A phenylalanine in a target loop marked one flank of the binding site, where a β-strand and the nonpolar side chains of nearby helices faced the binder. The target was a putative phosphogluconate dehydrogenase from Escherichia coli, and the binder was a 70-residue minibinder. All structures and binding effects described here were computed, not measured.

Target sequence: MKTAFAESLSTDALVIDMSTIHPLQTDKLIADMQAKGFSMMDVPVGRTSANAITGTLLLLAGGTAEQVERATLILMAMGSELINAGGPGMGIRVKLINNYMSIALNALSAEAAVLCEALNLPFDVAVKVMSGTAAGKGHFTTSWPNKVLSGDLSPAFMIDLAHKDLGIAP

Starting binder sequence: MSKENRKLRIIIVGGRPYDESLKALKAATGFDDEPSDSPEEKAARAAAEAIKKKIDAKGFKNYSVVVLGN

Structure prediction before any mutation:
């Protein structure tokens, strides 16, 4: 059966994909749906299912400006923060980066705990110290806002600076 | 398989029937909306129901919340 009938009936619908899947799969899905006349955007969520119950989800909206504007009121009924991640597929991309950071930080934290044990350093002391510094708080809310994110320096410059600090000589 | 990669939640916003867009989505993904007994499916459907309650409380009418899986 030809899809011309479905295309005419579905052009008003907006499909919001809240899944966390591979970004290229999201891109292909959005393109496939658009080719069939269906408006689609990606809005993965942050936080947990408990936050869904309380209406406090973090919404990471990827879509056109029109799509995001159209979806804002219904999305904010289910969450407490909406971040416009930019165009289609950008919601899943920022979600992926956040997940990468979260997993990497947890693994690094586990390594720090092992080092504390090897040094006979109580981990609660180490956590108390790190919780008060960029090591525990993260650079994005401490050192980066006044240097990297304010336009003084790029994130690439901060990577170069960290690489230089790890290299002691020449 | 990862739990994060098996579930798809879709909120359809619009004043027109959403059935054709859901049908197209199932065809494009190979996912279906048949429930399963897995703890992950039960959690996803509970989250979808909580979302629906919040949206209903604001008075939205022409939408659906669907859980798809493979």
């Amino acid at each position: 059966m030809k899809t011309a009938f479905a295309e005419s009936l579905s052009t008003d619908a907006l499909v919001i994909d809240m899944s966390t899947i591979h970004p290229l799969q999201t891109d292909k899905l959005i393109a496939d749906m658009q080719a069939k006349g269906f408006s689609m955007m990606d809005v993965p969520v942050g936080r947990t299912s408990a936050n869904a119950i309380t209406g406090t989800l973090l919404l990471l909206a990827g879509g056109t400006a029109e799509q995001v504007e159209r979806a804002t009121l219904i999305l904010m009924a289910m969450g407490s923060e909406l971040i416009n991640a930019g165009g289609p597929g950008m919601g899943i991309r920022v979600k992926l980066i956040n997940n990468y950071m979260s997993i990497a930080l947890n693994a690094l934290s586990a390594e720090a705990a092992v080092l504390c044990e090897a040094l006979n350093l109580p981990f609660d002391v180490a956590v108390k110290v790190m919780s008060g510094t960029a090591a525990g708080k993260g650079h994005f809310t401490t050192s980066w806002p006044n240097k990297v994110l304010s336009g003084d320096l790029s994130p690439a410059f901060m990577i170069d600076l960290a690489h230089k600090d790890l290299g002691i000589a020449p | 398989m990862s739990k994060e990669n098996r579930k798809l939640r879709i909120i359809i916003v619009g004043g027109r029937p959403y059935d054709e867009s859901l049908k197209a989505l199932k065809a494009a993904t190979g996912f279906d909306d048949e429930p399963s007994d897995s703890p992950e499916e039960k959690a996803a459907r509970a989250a979808a129901e909580a979302i629906k309650k919040k949206i209903d409380a604001k008075g939205f009418k022409n939408y659906s919340v669907v859980v798809l899986g493979n």

In the starting model, binder Arg9, Ile11 and Val13 in the first strand formed backbone hydrogen bonds with target Met18, Ile16 and Leu14. The binder's first helix lay against target Leu29, Met33 and Phe38, and its second against target Ile53 to Gly55, Ile74, Ala77 and Met78. Each mutant carried one or more swaps in the binder and was compared with the parent, the best design up to that point.

## Mutant 1: L8F

L8F, in the loop before the first strand, was predicted to be tolerated. Binder Leu8 had rested against target Ser19 and made a backbone hydrogen bond to it, whereas phenylalanine found no lasting partner. Those contacts appeared dispensable, and the parent was retained.

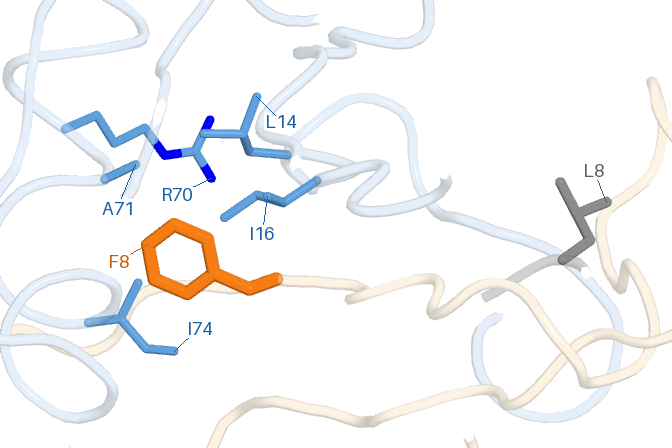
L8F near target Leu14, Ile16 and Ile74, with the old binder overlaid on the new pose, the old side chain in gray, the new in orange and target residues in blue. Here and below, any dashes link polar atoms that lie close in one sampled model; the text goes by what most predictions agree on, which may be fewer bonds.

## Mutant 2: R16Q

R16Q, in the loop after the first strand, left predicted binding unchanged. The arginine had only grazed target Asp12. Glutamine formed backbone hydrogen bonds with target Leu9 and Ala13, and binder Arg9 gained a salt bridge to target Asp17. These additions brought no net benefit, and the swap was not kept.

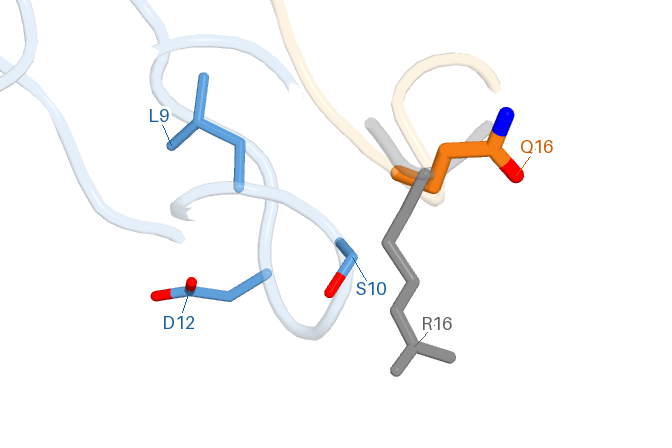
R16Q with target Leu9, Ser10 and Asp12.

## Mutant 3: S21H

S21H, in the first helix, was computed to be neutral. Serine had touched target Phe38, and the larger histidine also reached target Leu9 and Ala13. Binder Glu20 lost its own contact with that phenylalanine, possibly offsetting the wider packing. Serine stayed in the parent.

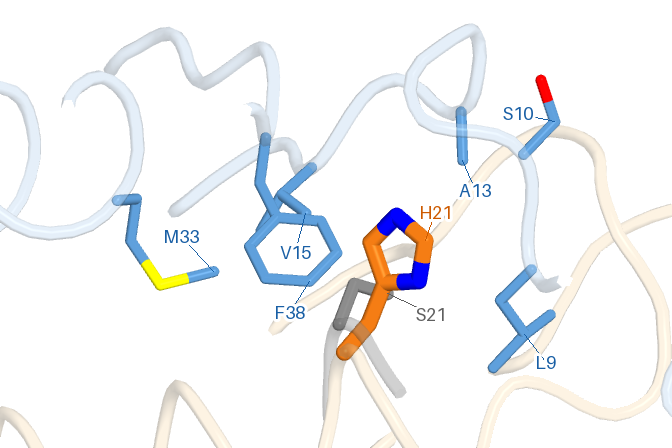
S21H with target Leu9, Ala13 and Phe38.

## Mutant 4: R9D

R9D, in the first strand, was predicted to be damaging and was discarded. The arginine's backbone had hydrogen-bonded to target Met18 and Ser19, but the mutant could not be placed reliably on the target. Aspartate is a poor strand former and might also have been repelled by target Asp17, although neither explanation could be checked against new contacts.

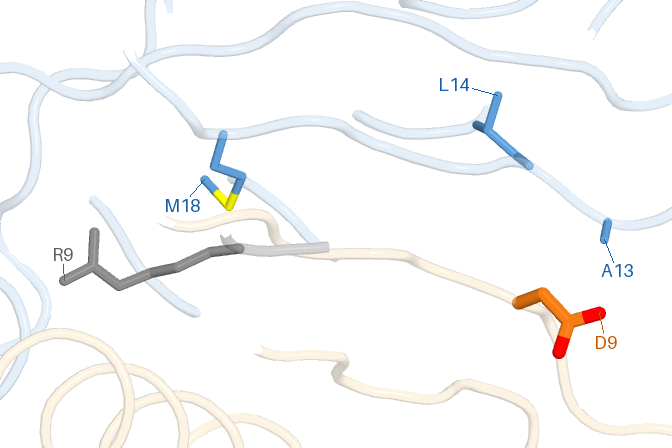
R9D overlaid on the earlier design's pose, with target Ala13, Leu14 and Met18.

## Mutant 5: K54N

K54N, in the second helix, improved predicted binding. Lysine had lain against target Thr54 and Gly55, whereas asparagine hydrogen-bonded to the backbone of target Ala52 and Ile53. Binder Arg9 also gained a salt bridge to target Asp17. A short amide probably suited this accessible backbone better than a long, flexible, charged chain. This mutant became the parent.

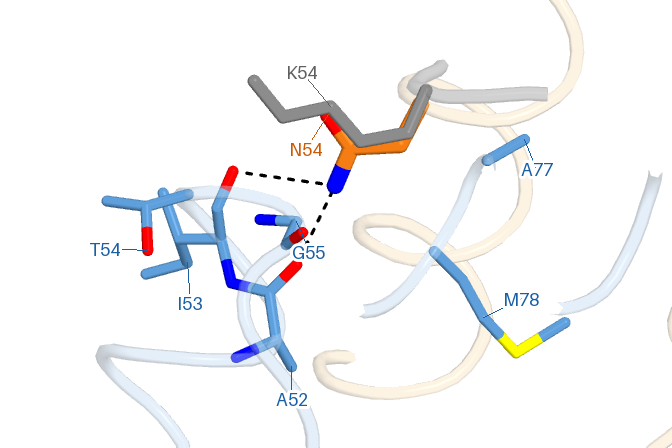
K54N with target Ala52, Ile53, Thr54 and Gly55.

## Mutant 6: K58A

K58A, one turn farther along the second helix, was predicted to be tolerated. Lysine had packed against target Ala77, which alanine scarcely reached. That contact seemed to contribute little, and the parent kept its lysine.

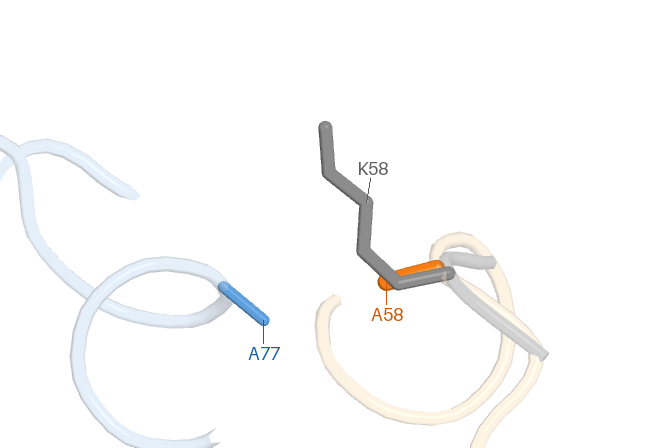
K58A with target Ala77.

## Mutant 7: R16K

With the loop swap R16K, predicted binding was unchanged. Arginine had skimmed target Ser10 to Ala13, and lysine only brushed target Leu9. The charge was conserved and neither side chain was firmly engaged, which probably explained the result. The swap was set aside.

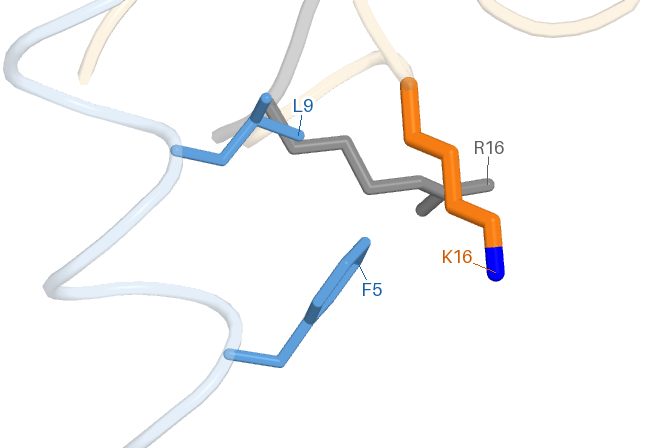
R16K near target Phe5 and Leu9, with the old binder overlaid on the new pose.

## Mutant 8: S21A

S21A, in the first helix, was computed to be favorable. Both residues packed against target Phe38, so no new partner explained the gain. Alanine favors helices more than serine or histidine does, and its nonpolar methyl may have been a better neighbor for the aromatic ring. S21A joined K54N in the parent.

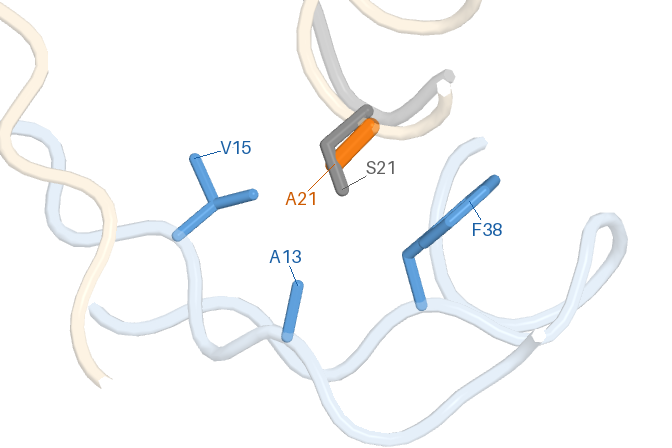
S21A with target Ala13, Val15 and Phe38.

## Mutant 9: I55F

I55F, in the second helix, was predicted to be severely damaging. Phenylalanine kept isoleucine's contacts with target Ile74 and Met78 and added Ala77. However, binder Glu20 parted from target Phe38, binder Ile51 left target Leu57, and binder Asn54 lost its hydrogen bond to target Ile53. The bulky ring probably wedged the helix out of position, and the swap was rejected.

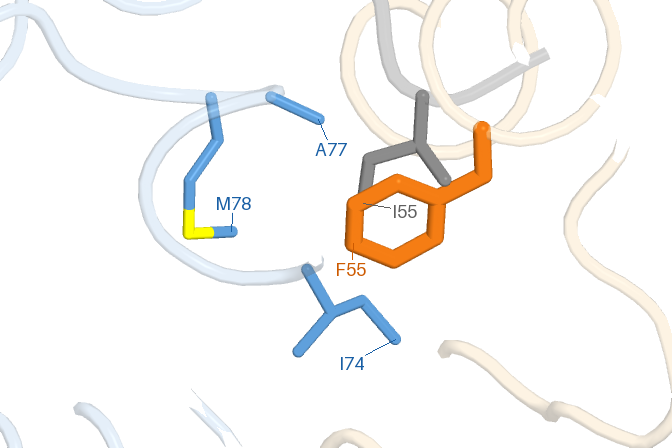
I55F with target Ile74, Ala77 and Met78.

## Mutant 10: I55V

I55V, at the same helical position, left predicted binding unchanged. Valine still contacted target Ile74 and Met78, although binder Leu8 lost its backbone hydrogen bond to target Ser19. A smaller side chain with the same β-branching apparently sufficed for this nonpolar patch. Isoleucine was retained.

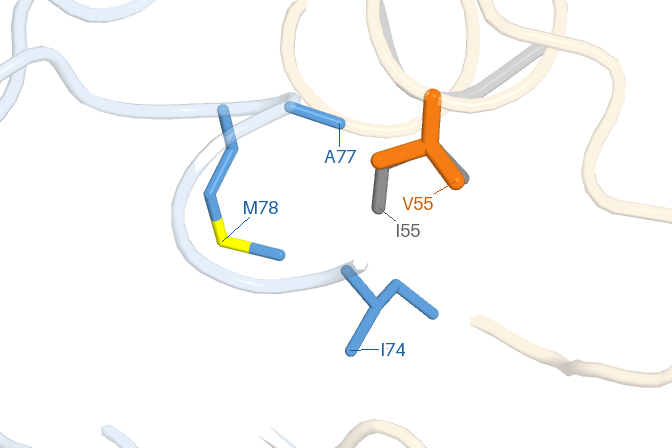
I55V with target Ile74, Ala77 and Met78.

## Mutant 11: L8K

The loop swap L8K was computed to be neutral and was not adopted. The leucine's backbone hydrogen bond to target Ser19 gave way to a marginal contact, while binder Phe60 gained packing against target Phe5. As with L8F, little seemed to depend on the leucine.

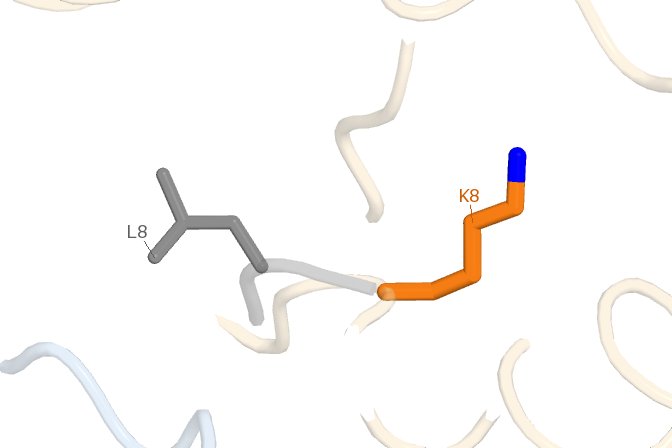
L8K, with the old binder overlaid on the new pose and no target residue near enough to draw.

## Mutant 12: I11Y/K58L

I11Y/K58L, in the first strand and second helix respectively, reduced predicted binding. In the parent, binder Ile11 had only light contact with target Val15 and Ile16, whereas tyrosine pressed against target Asp17 and Leu29. Binder Leu58 met target Ala77 as lysine had. Binder Arg9 and Leu25 gained contacts with target Ile21 and Val15, but binder Leu8 lost its bond to target Ser19 and binder Ile51 left target Leu57.

The large tyrosine may have shifted the binder, and the earlier tolerance of K58A was consistent with that reading. Neither swap was tested alone, however, and both were dropped.

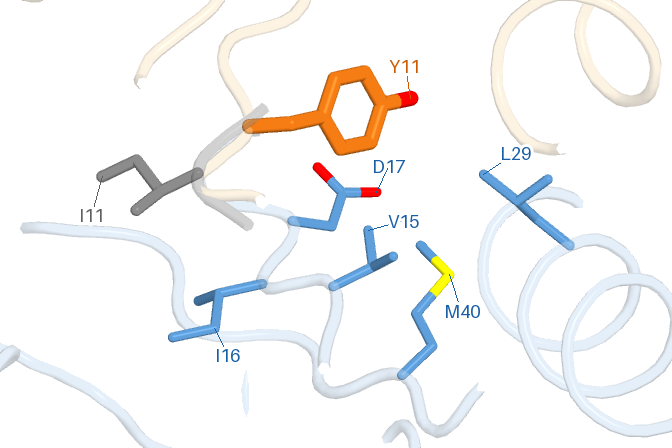
I11Y near target Val15, Ile16, Asp17 and Leu29, with the old binder overlaid on the new pose.

## Mutant 13: I55M

I55M, in the second helix, was computed to be strongly unfavorable. Methionine kept the contact with target Ile74 but lost Met78. Binder Glu20, Ile51 and Tyr63 separated from target Phe38, Leu57 and Ile74 respectively, while binder Phe60 gained target Phe5. Together with I55F and I55V, this suggested that the site needed a compact, β-branched shape as well as hydrophobicity. The parent stood.

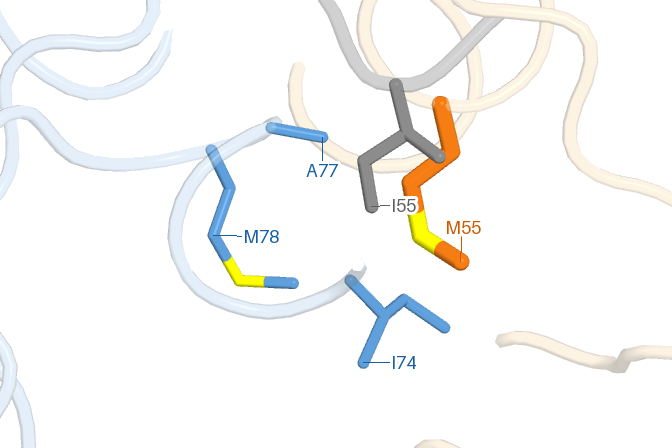
I55M with target Ile74, Ala77 and Met78.

## Mutant 14: A28R

A28R, in the first helix, was predicted to be damaging. Alanine had hardly reached target Leu29. Arginine lay against target Asp32 and Lys36 and formed a salt bridge with the aspartate, but it also came close to target Lys28, and binder Leu8 lost its bond to target Ser19. Repulsion between the positive charges may have outweighed the salt bridge. Alanine was kept.

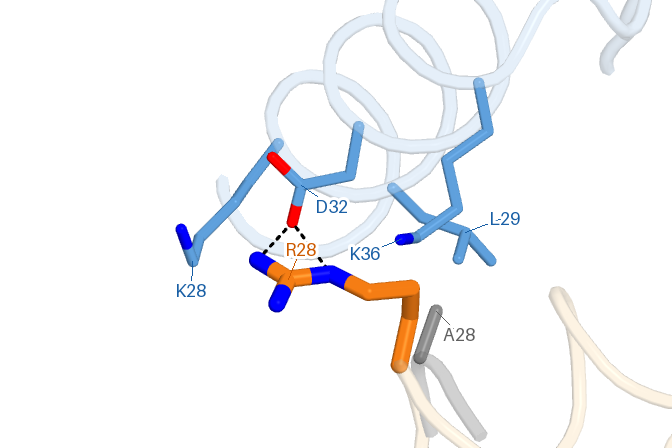
A28R with target Lys28, Leu29, Asp32 and Lys36.

## Mutant 15: K7Q/A21G

With K7Q/A21G, predicted binding was reduced. In the loop before the first strand, glutamine reached target Ile21, where lysine had made no stable contact. In the first helix, glycine exchanged alanine's packing against target Phe38 for faint contacts with target Ala13, Met33 and Phe38. Losing the methyl and loosening the helix was a plausible cause, though the two swaps were not separated. Neither was carried forward.

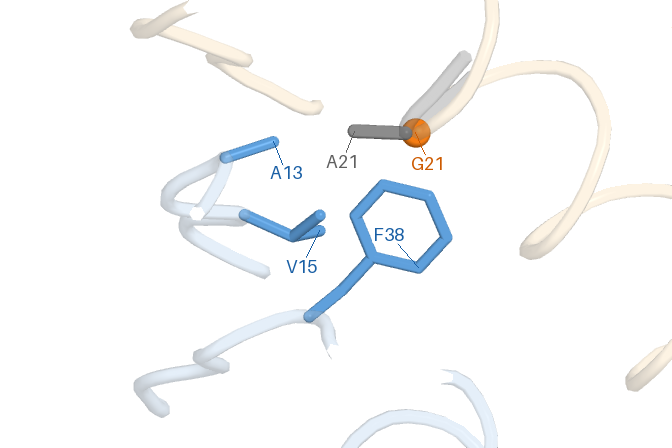
A21G with target Ala13, Val15 and Phe38.

## Mutant 16: R6L

R6L, in the loop before the first strand, was predicted to be tolerated. Arginine had lacked a consistent partner, and leucine made a nonpolar contact with target Ile21, while binder Leu8 lost its bond to target Ser19. The exchange appeared to offer nothing overall, and the parent was retained.

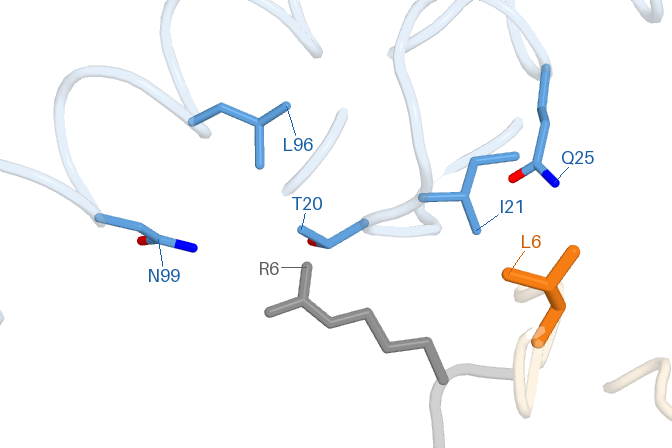
R6L with target Thr20, Ile21 and Gln25.

## Mutant 17: G14Y

G14Y, in the first strand, was predicted to be advantageous. Glycine had merely grazed target Arg70. Tyrosine paired its backbone with target Leu14, made a backbone hydrogen bond to target Arg70 and packed against both that arginine and target Ile74. Binder Arg16 gained a backbone bond with target Ala13, while binder Leu8 and Glu20 lost their respective bond to target Ser19 and contact with target Phe38.

Tyrosine favors strands far more than glycine does, so it probably steadied the pairing while its ring covered nonpolar surface. The swap entered the parent.

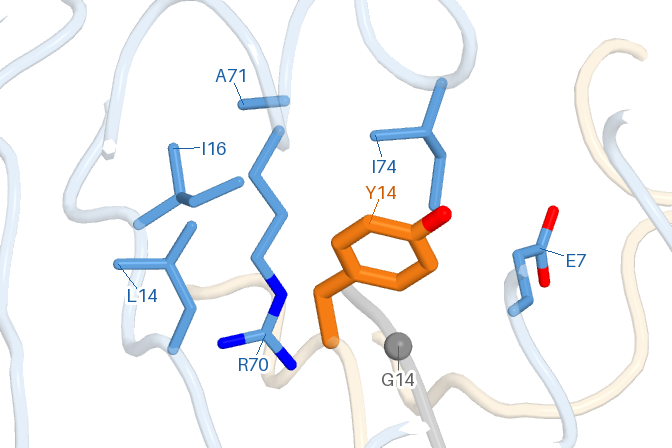
G14Y with target Leu14, Arg70 and Ile74.

## Mutant 18: L8P/R16P

L8P/R16P, in the loops at either end of the first strand, improved predicted binding. Local contacts stayed the same: binder Pro8 brushed target Ser19, and binder Pro16 kept the backbone bond with target Ala13. Elsewhere, binder Ile12 gained target Met78, and binder Leu25 exchanged target Leu29 for Val15. Proline restricts backbone motion and may have helped hold the strand in place, but neither swap could be credited alone. Both were kept.

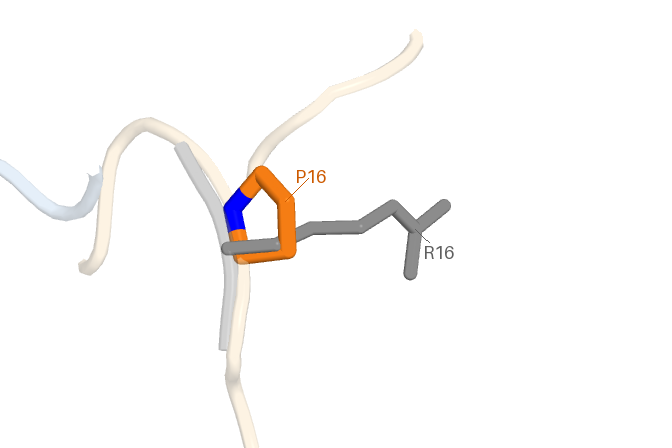
R16P, with no target residue near enough to draw.

## Mutant 19: A24L

A24L, in the first helix, was computed to be neutral. Leucine kept alanine's contacts with target Met33 and Phe38 and added Lys36, while binder Leu25 regained target Leu29. There seemed to be room for a larger side chain but no benefit from it, so alanine stayed.

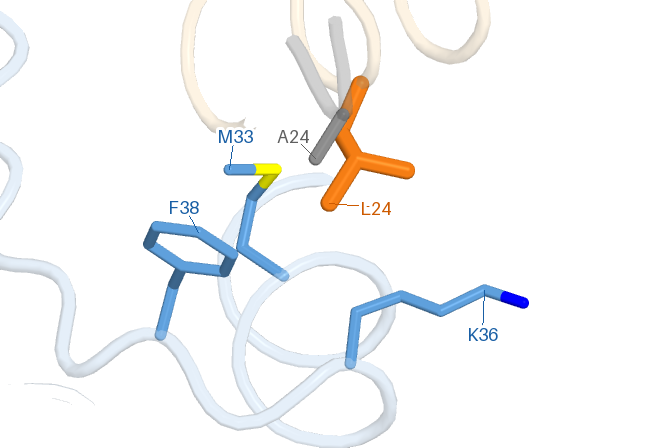
A24L with target Met33, Lys36 and Phe38.

## The final design and the target's preferences

The best design was mutant 18, which carried L8P/G14Y/R16P/S21A/K54N. Its predicted binding was greatly improved over the start, and its interface was modelled with confidence.

Final binder sequence: MSKENRKPRIIIVYGPPYDEALKALKAATGFDDEPSDSPEEKAARAAAEAIKKNIDAKGFKNYSVVVLGN

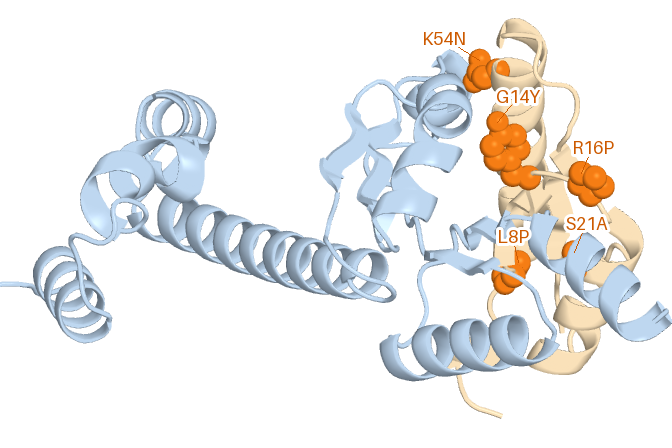
The final complex, with the target in pale blue, the binder in pale orange and side chains that differ from the start as orange spheres.

The predictions favored a binder strand paired with the target's backbone and flanked by closely fitting helices. Binder Ile10, Ile12 and Tyr14 paired with target Met18, Ile16 and Leu14, a register shifted by one residue from the start. The preferred strand had an aromatic side chain at position 14 against target Arg70 and Ile74, and a proline in each adjoining loop.

On the binder's helices, the predictions favored alanine at position 21 against target Phe38, a short amide at 54 for the backbone of target Ala52 and Ile53, and isoleucine or valine at 55 against target Ile74 and Met78. Binder Ala24, Leu25, Ile51 and Phe60 supplied further nonpolar packing.

The predictions weighed most heavily against phenylalanine or methionine at binder position 55. They also disfavored aspartate at 9, arginine at 28, and the pairs I11Y/K58L and K7Q/A21G. Extra contacts alone were often of no predicted benefit, and shape and backbone preference appeared to matter more.